Designing a minibinder for a Corynebacterium DUF4259 protein

How does a small protein grip a surface crowded with negative charge? This site on the DUF4259 domain-containing protein from Corynebacterium is mostly helical and mixes aspartates and glutamates, which are costly to strip of water, with a few nonpolar side chains. A binder has to accommodate both.

Target sequence: MSSWDEDIFADEANVDFLDELADLEDEEIVAAVDDACALAVSGEAQTEEEQRNALAAATIAAIWAGAPFSAGEVVEDYPFIRDLAGSGSENLNENALELIEGVEEDYDLEPFIEALS

Starting binder, 64 residues: MSEEELRREALEWLFRILIREYMAVKRALRRAEREGASEEVIRFYERLIRELKREMKEVYEEIQ

Structure prediction before any mutation:
Amino acid sequence: MSSWDEDIFADEANVDFLDELADLEDEEIVAAVDDACALAVSGEAQTEEEQRNALAAATIAAIWAGAPFSAGEVVEDYPFIRDLAGSGSENLNENALELIEGVEEDYDLEPFIEALS
Amino acid sequence: MSEEELRREALEWLFRILIREYMAVKRALRRAEREGASEEVIRFYERLIRELKREMKEVYEEIQ
């Protein structure tokens, strides 16, 4: 059984999202992750793509906050997921936590929730 | 709130707007490519992306 981070980063909508983030400078990546989460929390993420992207962004925020991750090959392809550790904010973490806590699928989300708390 | 703090808040807001637009245009470009849009349409989106990237950089430099 694959982990939450392996599954959410492998989603087709999120492969595209990660590619788009990789084209940005570090500070732009942080802002884009923050915005994706904020959009979903505010109820403005109206497409399934935006909703899936928000979950990936929340997972990235958790990893930046210290969560362990199983998706090693994805992180090698998208080094900003690990390399921008500590770049998040209290506001980003609050939004990401709300999104992760809303996940209905049966995954072990505690490591991510703990890091965001 | 000081005038400097208000200016910084406005610039941060603008930066977020530009990021959101950039991601939306990138998404539109992907759709256009999938649907077989002409080279002229593709270059239009690519030009928009370059302009947005330039504006994001300029705004970010003003925040610092």

All structures here are predicted, and every outcome is computed from their interfaces rather than measured. Each variant makes one or two swaps in the binder and is compared with the reference, the best design so far.

1. What does Ile19Arg + Tyr22Trp do in the binder's first helix? The variant comes out far behind in the prediction. In the reference, Ile19 lies against target Glu28, Ala31 and Ala32, and Tyr22 against target Leu24; the variant cannot be placed reliably. Burying a charge beside the alanines or crowding in a larger ring could each be responsible. Neither swap is kept.

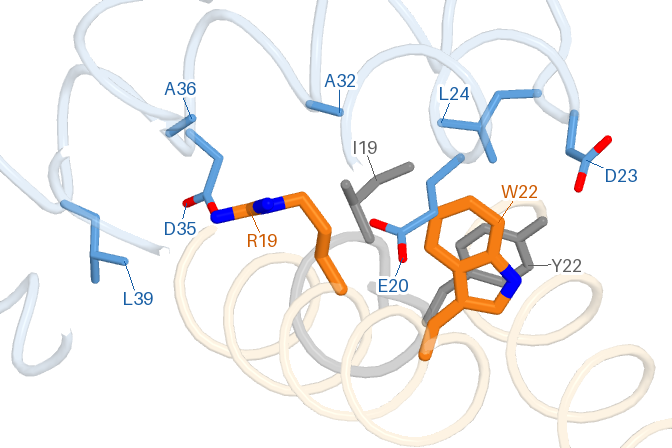
Ile19Arg + Tyr22Trp near target Leu24, Ala32 and Asp35, with old side chains gray, new ones orange and target residues blue. Dashes in these pictures mark polar contacts in a single prediction; the text counts only contacts that most of the models share.

2. How does Glu9Ala + Arg30Lys, also in the first helix, fare? It comes out about level, and the reference stays. Binder position 9 makes no lasting contact either way. Arg30 forms salt bridges with target Asp16, Glu20 and Glu49, whereas lysine pairs with Asp16 and Asp19. Retaining a positive charge among these acids may matter more than the exact partners.

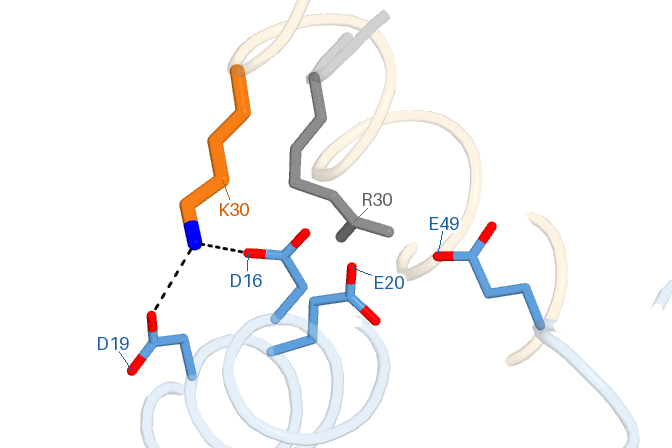
Arg30Lys with target Asp16, Asp19, Glu20 and Glu49.

3. What follows from Arg16Tyr + Val25Ala in the first helix? The pair comes out ahead in the prediction and becomes the reference. Like arginine, Tyr16 rests against target Ala31 and Asp34, but a hydrogen bond to Asp34 replaces the salt bridge. Binder position 25 has no regular partner before or after. The ring may cover this patch better, though neither swap can take the credit alone.

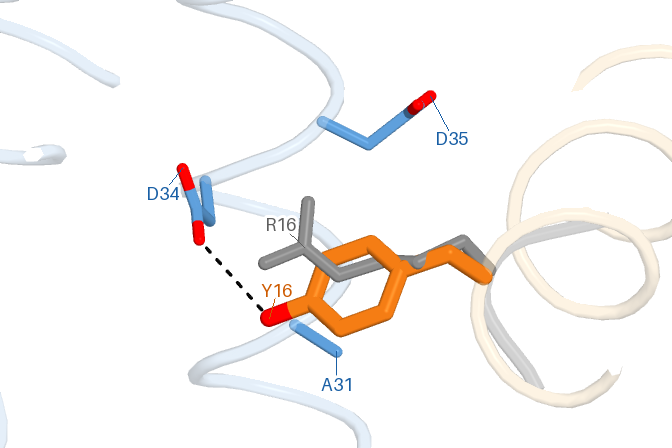
Arg16Tyr beside target Ala31, Asp34 and Asp35.

4. Where does Arg20Asn + Lys53Met, one swap in each helix, land? Far behind, so both are dropped. Arg20 normally pairs with target Asp35 and Glu44 and touches Leu39, while Lys53 hydrogen-bonds to the backbone of target Asp23 and touches Leu24. No dependable arrangement emerges for the variant. Removing two positive charges plausibly weakens the predicted attraction to this acidic surface.

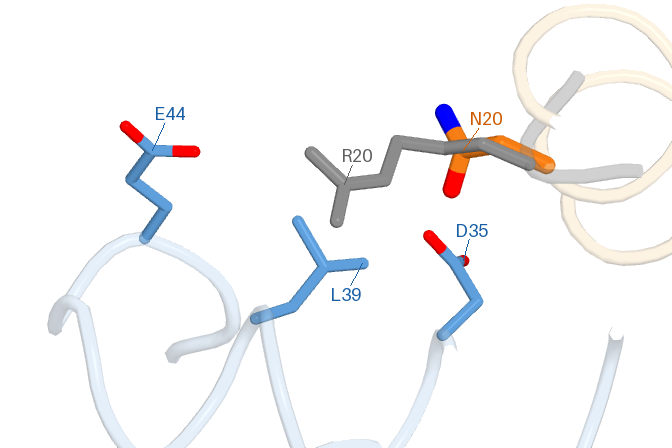
Arg20Asn with target Asp35, Leu39 and Glu44.

5. What is the effect of Met56Lys in the second helix? It falls behind in the prediction and is set aside. Lysine keeps methionine's contact with target Glu28 and adds a salt bridge to it. However, binder Arg20 loses its bridge to target Asp35 and its contact with Leu39, and binder Phe15 leaves target Ala31. The new ion pair apparently fails to repay these losses.

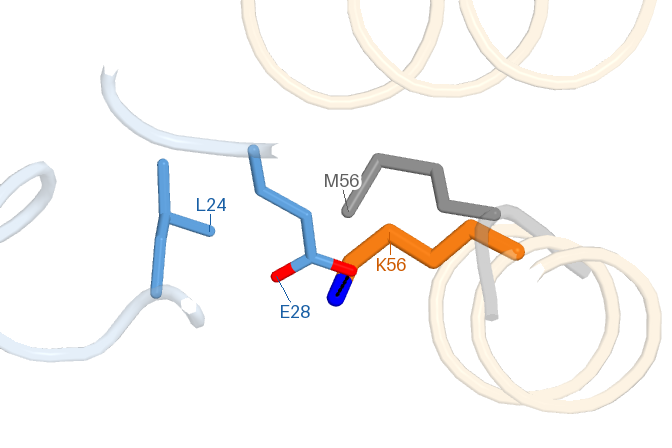
Met56Lys next to target Leu24 and Glu28.

6. How does Arg30Glu in the first helix compare? The prediction puts it far behind, and arginine stays. In the reference, Arg30 bridges to target Asp16 and Glu20; with glutamate, the binder's placement becomes uncertain. Repulsion between like charges is the likely cause, consistent with the tolerance for lysine in variant 2.

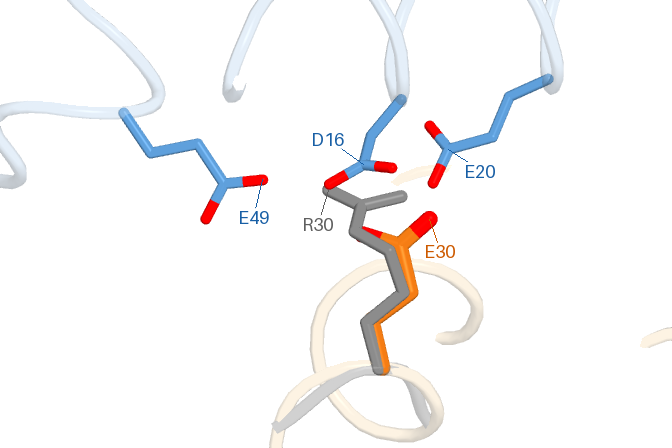
Arg30Glu, overlaid on the earlier design's pose, with target Asp16, Glu20 and Glu49.

7. What happens with Tyr22Phe + Arg27Val in the first helix? This variant finishes far behind and is discarded. Either ring at binder position 22 meets target Leu24. Arg27, however, lies along target Glu49 and Glu50 and pairs with the latter, whereas valine only grazes Glu49. Lost reach and charge seem the likelier explanation, although the swaps are not separated here.

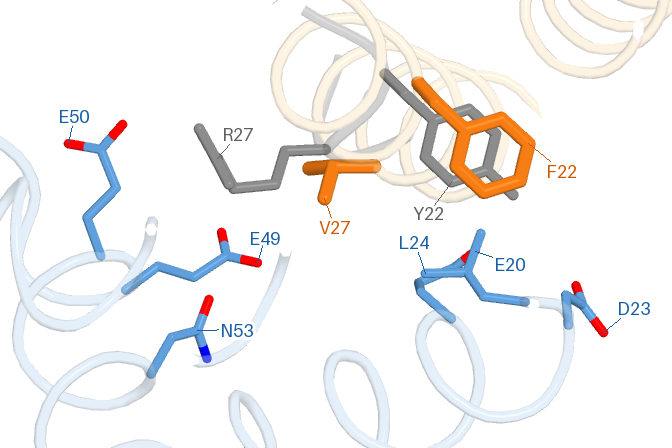
Tyr22Phe + Arg27Val with target Leu24, Glu49 and Glu50.

8. How does the first helix take Tyr16Glu + Tyr22Ile? The design comes out far behind, leaving the reference unchanged. Tyr16 ordinarily meets target Ala31 and Asp34, and Tyr22 covers target Leu24, but the variant yields no trustworthy complex. Glutamate would put negative charge near Asp34, and branched isoleucine may substitute poorly for a flat ring. Either could contribute.

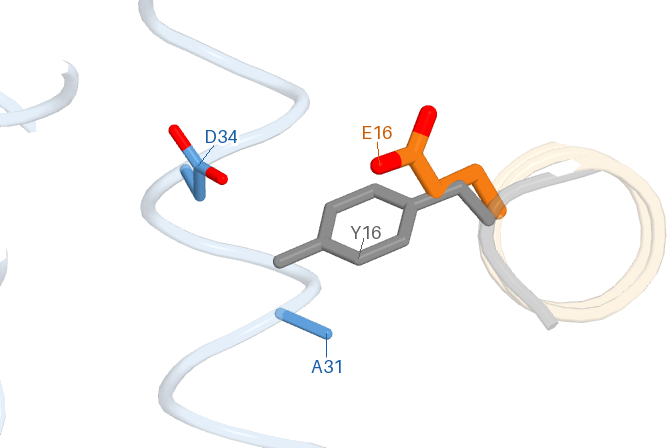
Tyr16Glu beside target Ala31 and Asp34.

9. What comes of Met23Phe in the first helix? It moves ahead in the prediction and is carried forward. Methionine touches target Phe17 and Ala32; phenylalanine keeps these and also reaches Glu20, Leu21 and Leu24. Binder Tyr22 gains a hydrogen bond to the backbone of target Glu20. The broad, rigid ring probably fills this largely nonpolar patch more completely than a flexible chain does.

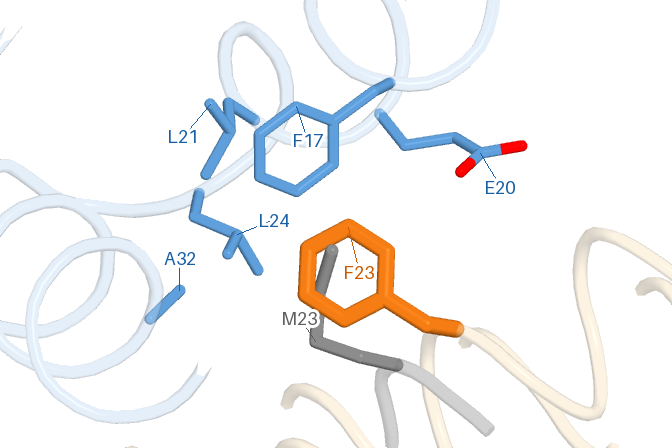
Met23Phe among target Phe17, Glu20, Leu21, Leu24 and Ala32.

10. Where does Tyr60Lys in the second helix leave the design? Behind the reference, so tyrosine remains. Both side chains lean on target Glu27, and lysine adds salt bridges to target Glu25 and Glu28. The contacts alone do not explain the result, though ion pairs exposed to water often contribute little.

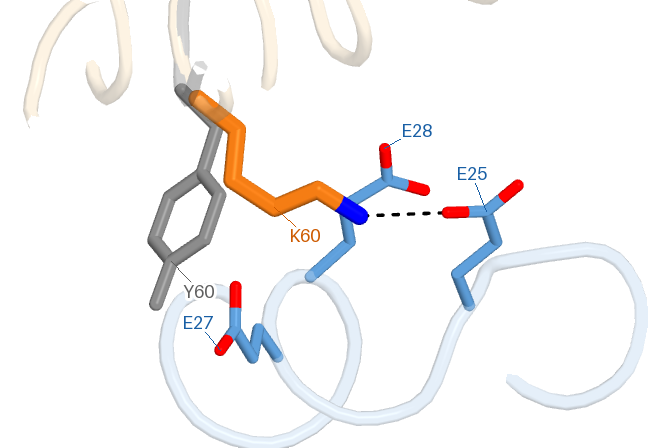
Tyr60Lys with target Glu25, Glu27 and Glu28.

11. How does Phe15Ser in the first helix turn out? It drops far behind in the prediction and is not kept. Phenylalanine sits against target Glu28 and Ala31, while serine holds no persistent contact. A small polar group presumably cannot replace the surface that the ring buries.

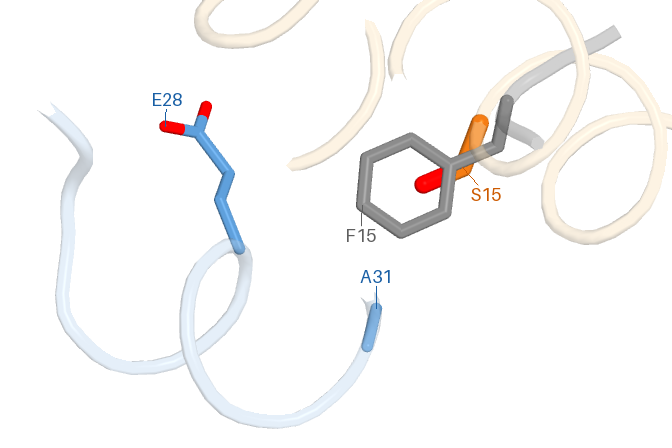
Phe15Ser near target Glu28 and Ala31.

12. What does the first-helix swap Arg20Asn do alone? It comes out far behind, and arginine is retained. The reference has a salt bridge from Arg20 to target Asp35, but the variant finds no convincing position on the target. Asparagine is shorter and neutral, so both reach and charge may matter. This swap could also account for much of the result in variant 4.

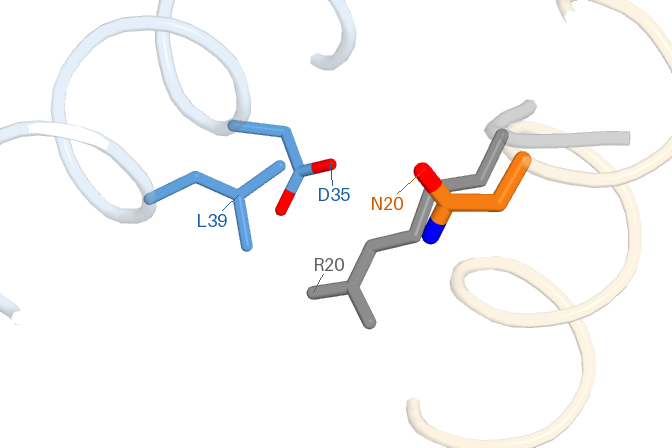
Arg20Asn, superposed on the earlier design's pose, with target Asp35 and Leu39.

13. How does Met56Lys in the second helix fare now that the binder carries Phe23? It lands far behind and is dropped. Met56 now touches target Leu24 as well as Glu28, and with lysine the complex cannot be modelled reliably. A more nonpolar setting may explain why the charge costs more here than in variant 5.

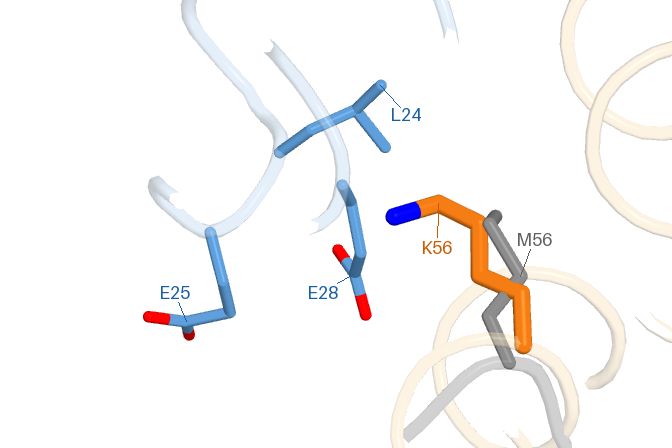
Met56Lys, overlaid on the earlier design's pose, with target Leu24, Glu25 and Glu28.

14. What about Tyr16Arg + Phe23Met, which restores two starting residues in the first helix? The prediction places it behind, so the reference holds. Arginine maintains none of tyrosine's contacts with target Ala31, Asp34 and Asp35. Methionine keeps target Phe17 and Ala32 but gives up Glu20, Leu21 and Leu24. This agrees with variant 9, while the share due to binder position 16 remains unresolved.

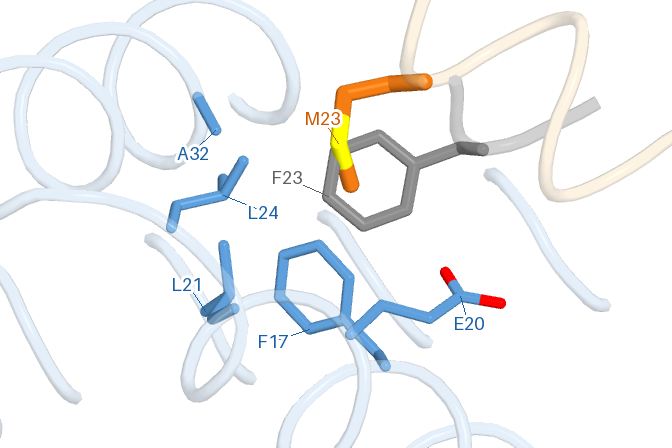
Phe23Met among target Phe17, Glu20, Leu21, Leu24 and Ala32.

15. What does Tyr22Phe in the first helix do by itself? The two designs come out roughly even, and tyrosine stays. Phenylalanine loses the hydrogen bond to the backbone of target Glu20, yet still lies against Glu20 and Leu24 and adds Asp23. The hydroxyl therefore seems dispensable, which strengthens the suspicion that Arg27Val drives the result in variant 7.

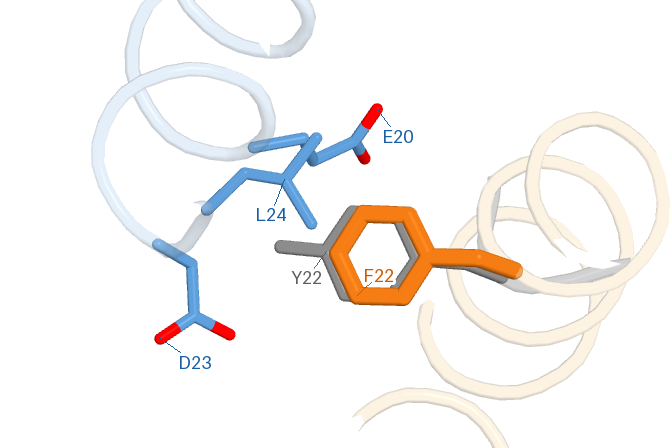
Tyr22Phe with target Glu20, Asp23 and Leu24.

16. How does Lys26Gly in the first helix compare? It comes out ahead in the prediction and joins the reference. Lysine rests against target Glu20, which glycine scarcely brushes. Elsewhere, binder Lys53 gains contact with target Leu24 and binder Lys57 gains a backbone hydrogen bond with target Glu28, while binder Tyr16 loses its hydrogen bond and Phe23 leaves target Leu24. The contacts offer no clear explanation, and glycine usually destabilizes helices. Removing bulk may let the binder settle differently.

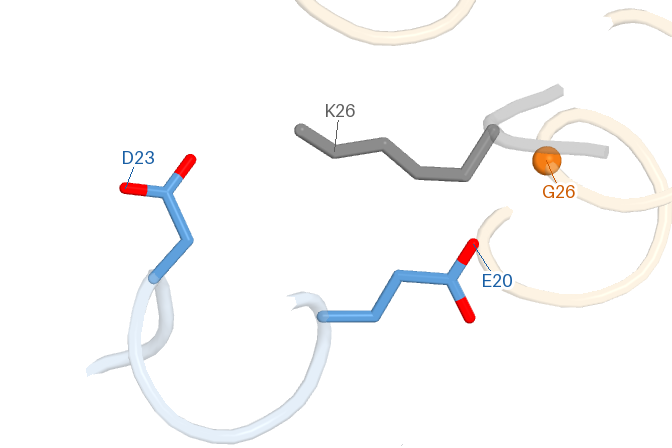
Lys26Gly beside target Glu20 and Asp23.

17. What results from Arg30Pro in the first helix? The variant ends up far behind and is discarded. Arginine's salt bridges to target Asp16, Glu20 and Glu49 disappear, leaving proline in only marginal contact with Asp16. Proline also lacks the backbone hydrogen that a helix uses for bonding, so distortion may compound the loss of charge.

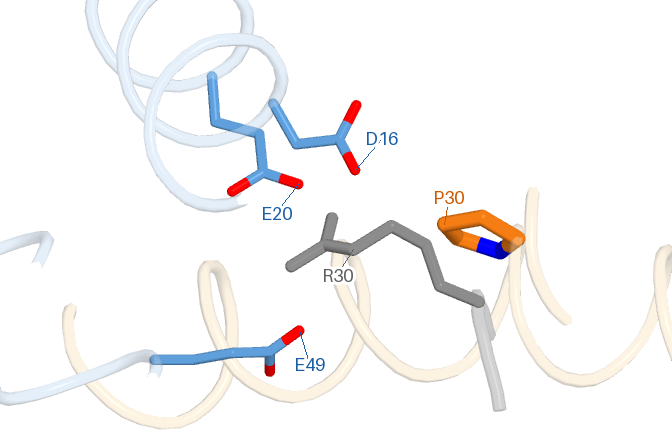
Arg30Pro with target Asp16, Glu20 and Glu49.

18. Where does Lys57Asn in the second helix stand? About level in the prediction, so lysine is kept. The backbone hydrogen bond with target Glu28 persists, and asparagine adds another hydrogen bond to that residue. The addition may do little more than replace a bond to water.

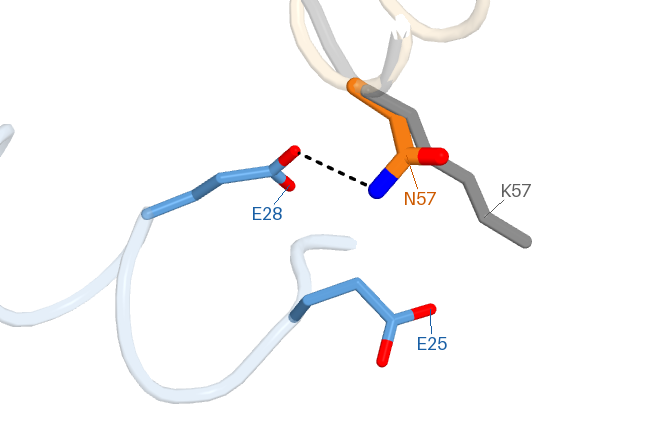
Lys57Asn near target Glu25 and Glu28.

The best design overall is variant 16, carrying Arg16Tyr + Met23Phe + Val25Ala + Lys26Gly. It comes out far ahead of the start in the prediction, and its interface is modelled with confidence.

Final sequence: MSEEELRREALEWLFYILIREYFAAGRALRRAEREGASEEVIRFYERLIRELKREMKEVYEEIQ

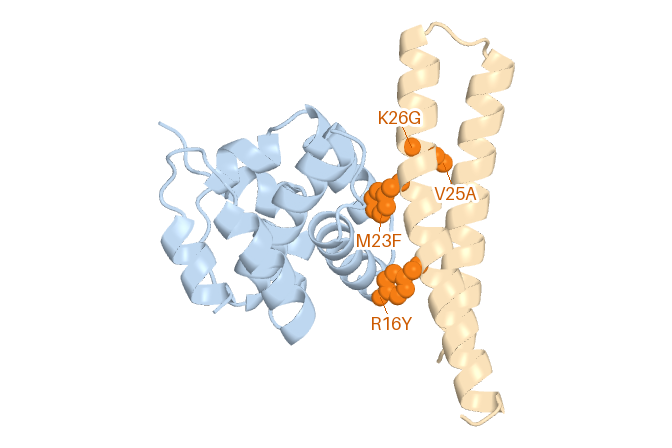
The whole final complex, with the target pale blue, the binder pale orange and side chains that differ from the start as orange spheres.

What does this target want from a binder? The predictions favor a nonpolar center flanked by well-placed positive charges, mostly on the first helix. Binder position 23 does better with phenylalanine than methionine against target Phe17, Leu21 and Ala32. Binder Phe15, Tyr16 and Ile19 cover the area around target Ala31, with the clearest evidence for the ring at 15. Position 22 accepts tyrosine or phenylalanine, and at 26 glycine is favored over lysine.

Long, positive side chains suit binder positions 20, 27 and 30. Arg20 pairs with target Asp35, Arg27 with target Glu50, and Arg30 with the acids around target Asp16, where lysine also appears acceptable. On the second helix, Met56 and Tyr60 are preferred to lysine.

The predictions argue against removing or reversing those positive charges, putting proline at 30, or trading the ring at 15 for serine. Arginine at 19 and glutamate at 16 are also suspect, though each appears only alongside another swap. Even on so acidic a target, exchanging a well-seated nonpolar or aromatic side chain for an extra salt bridge comes out behind in the prediction.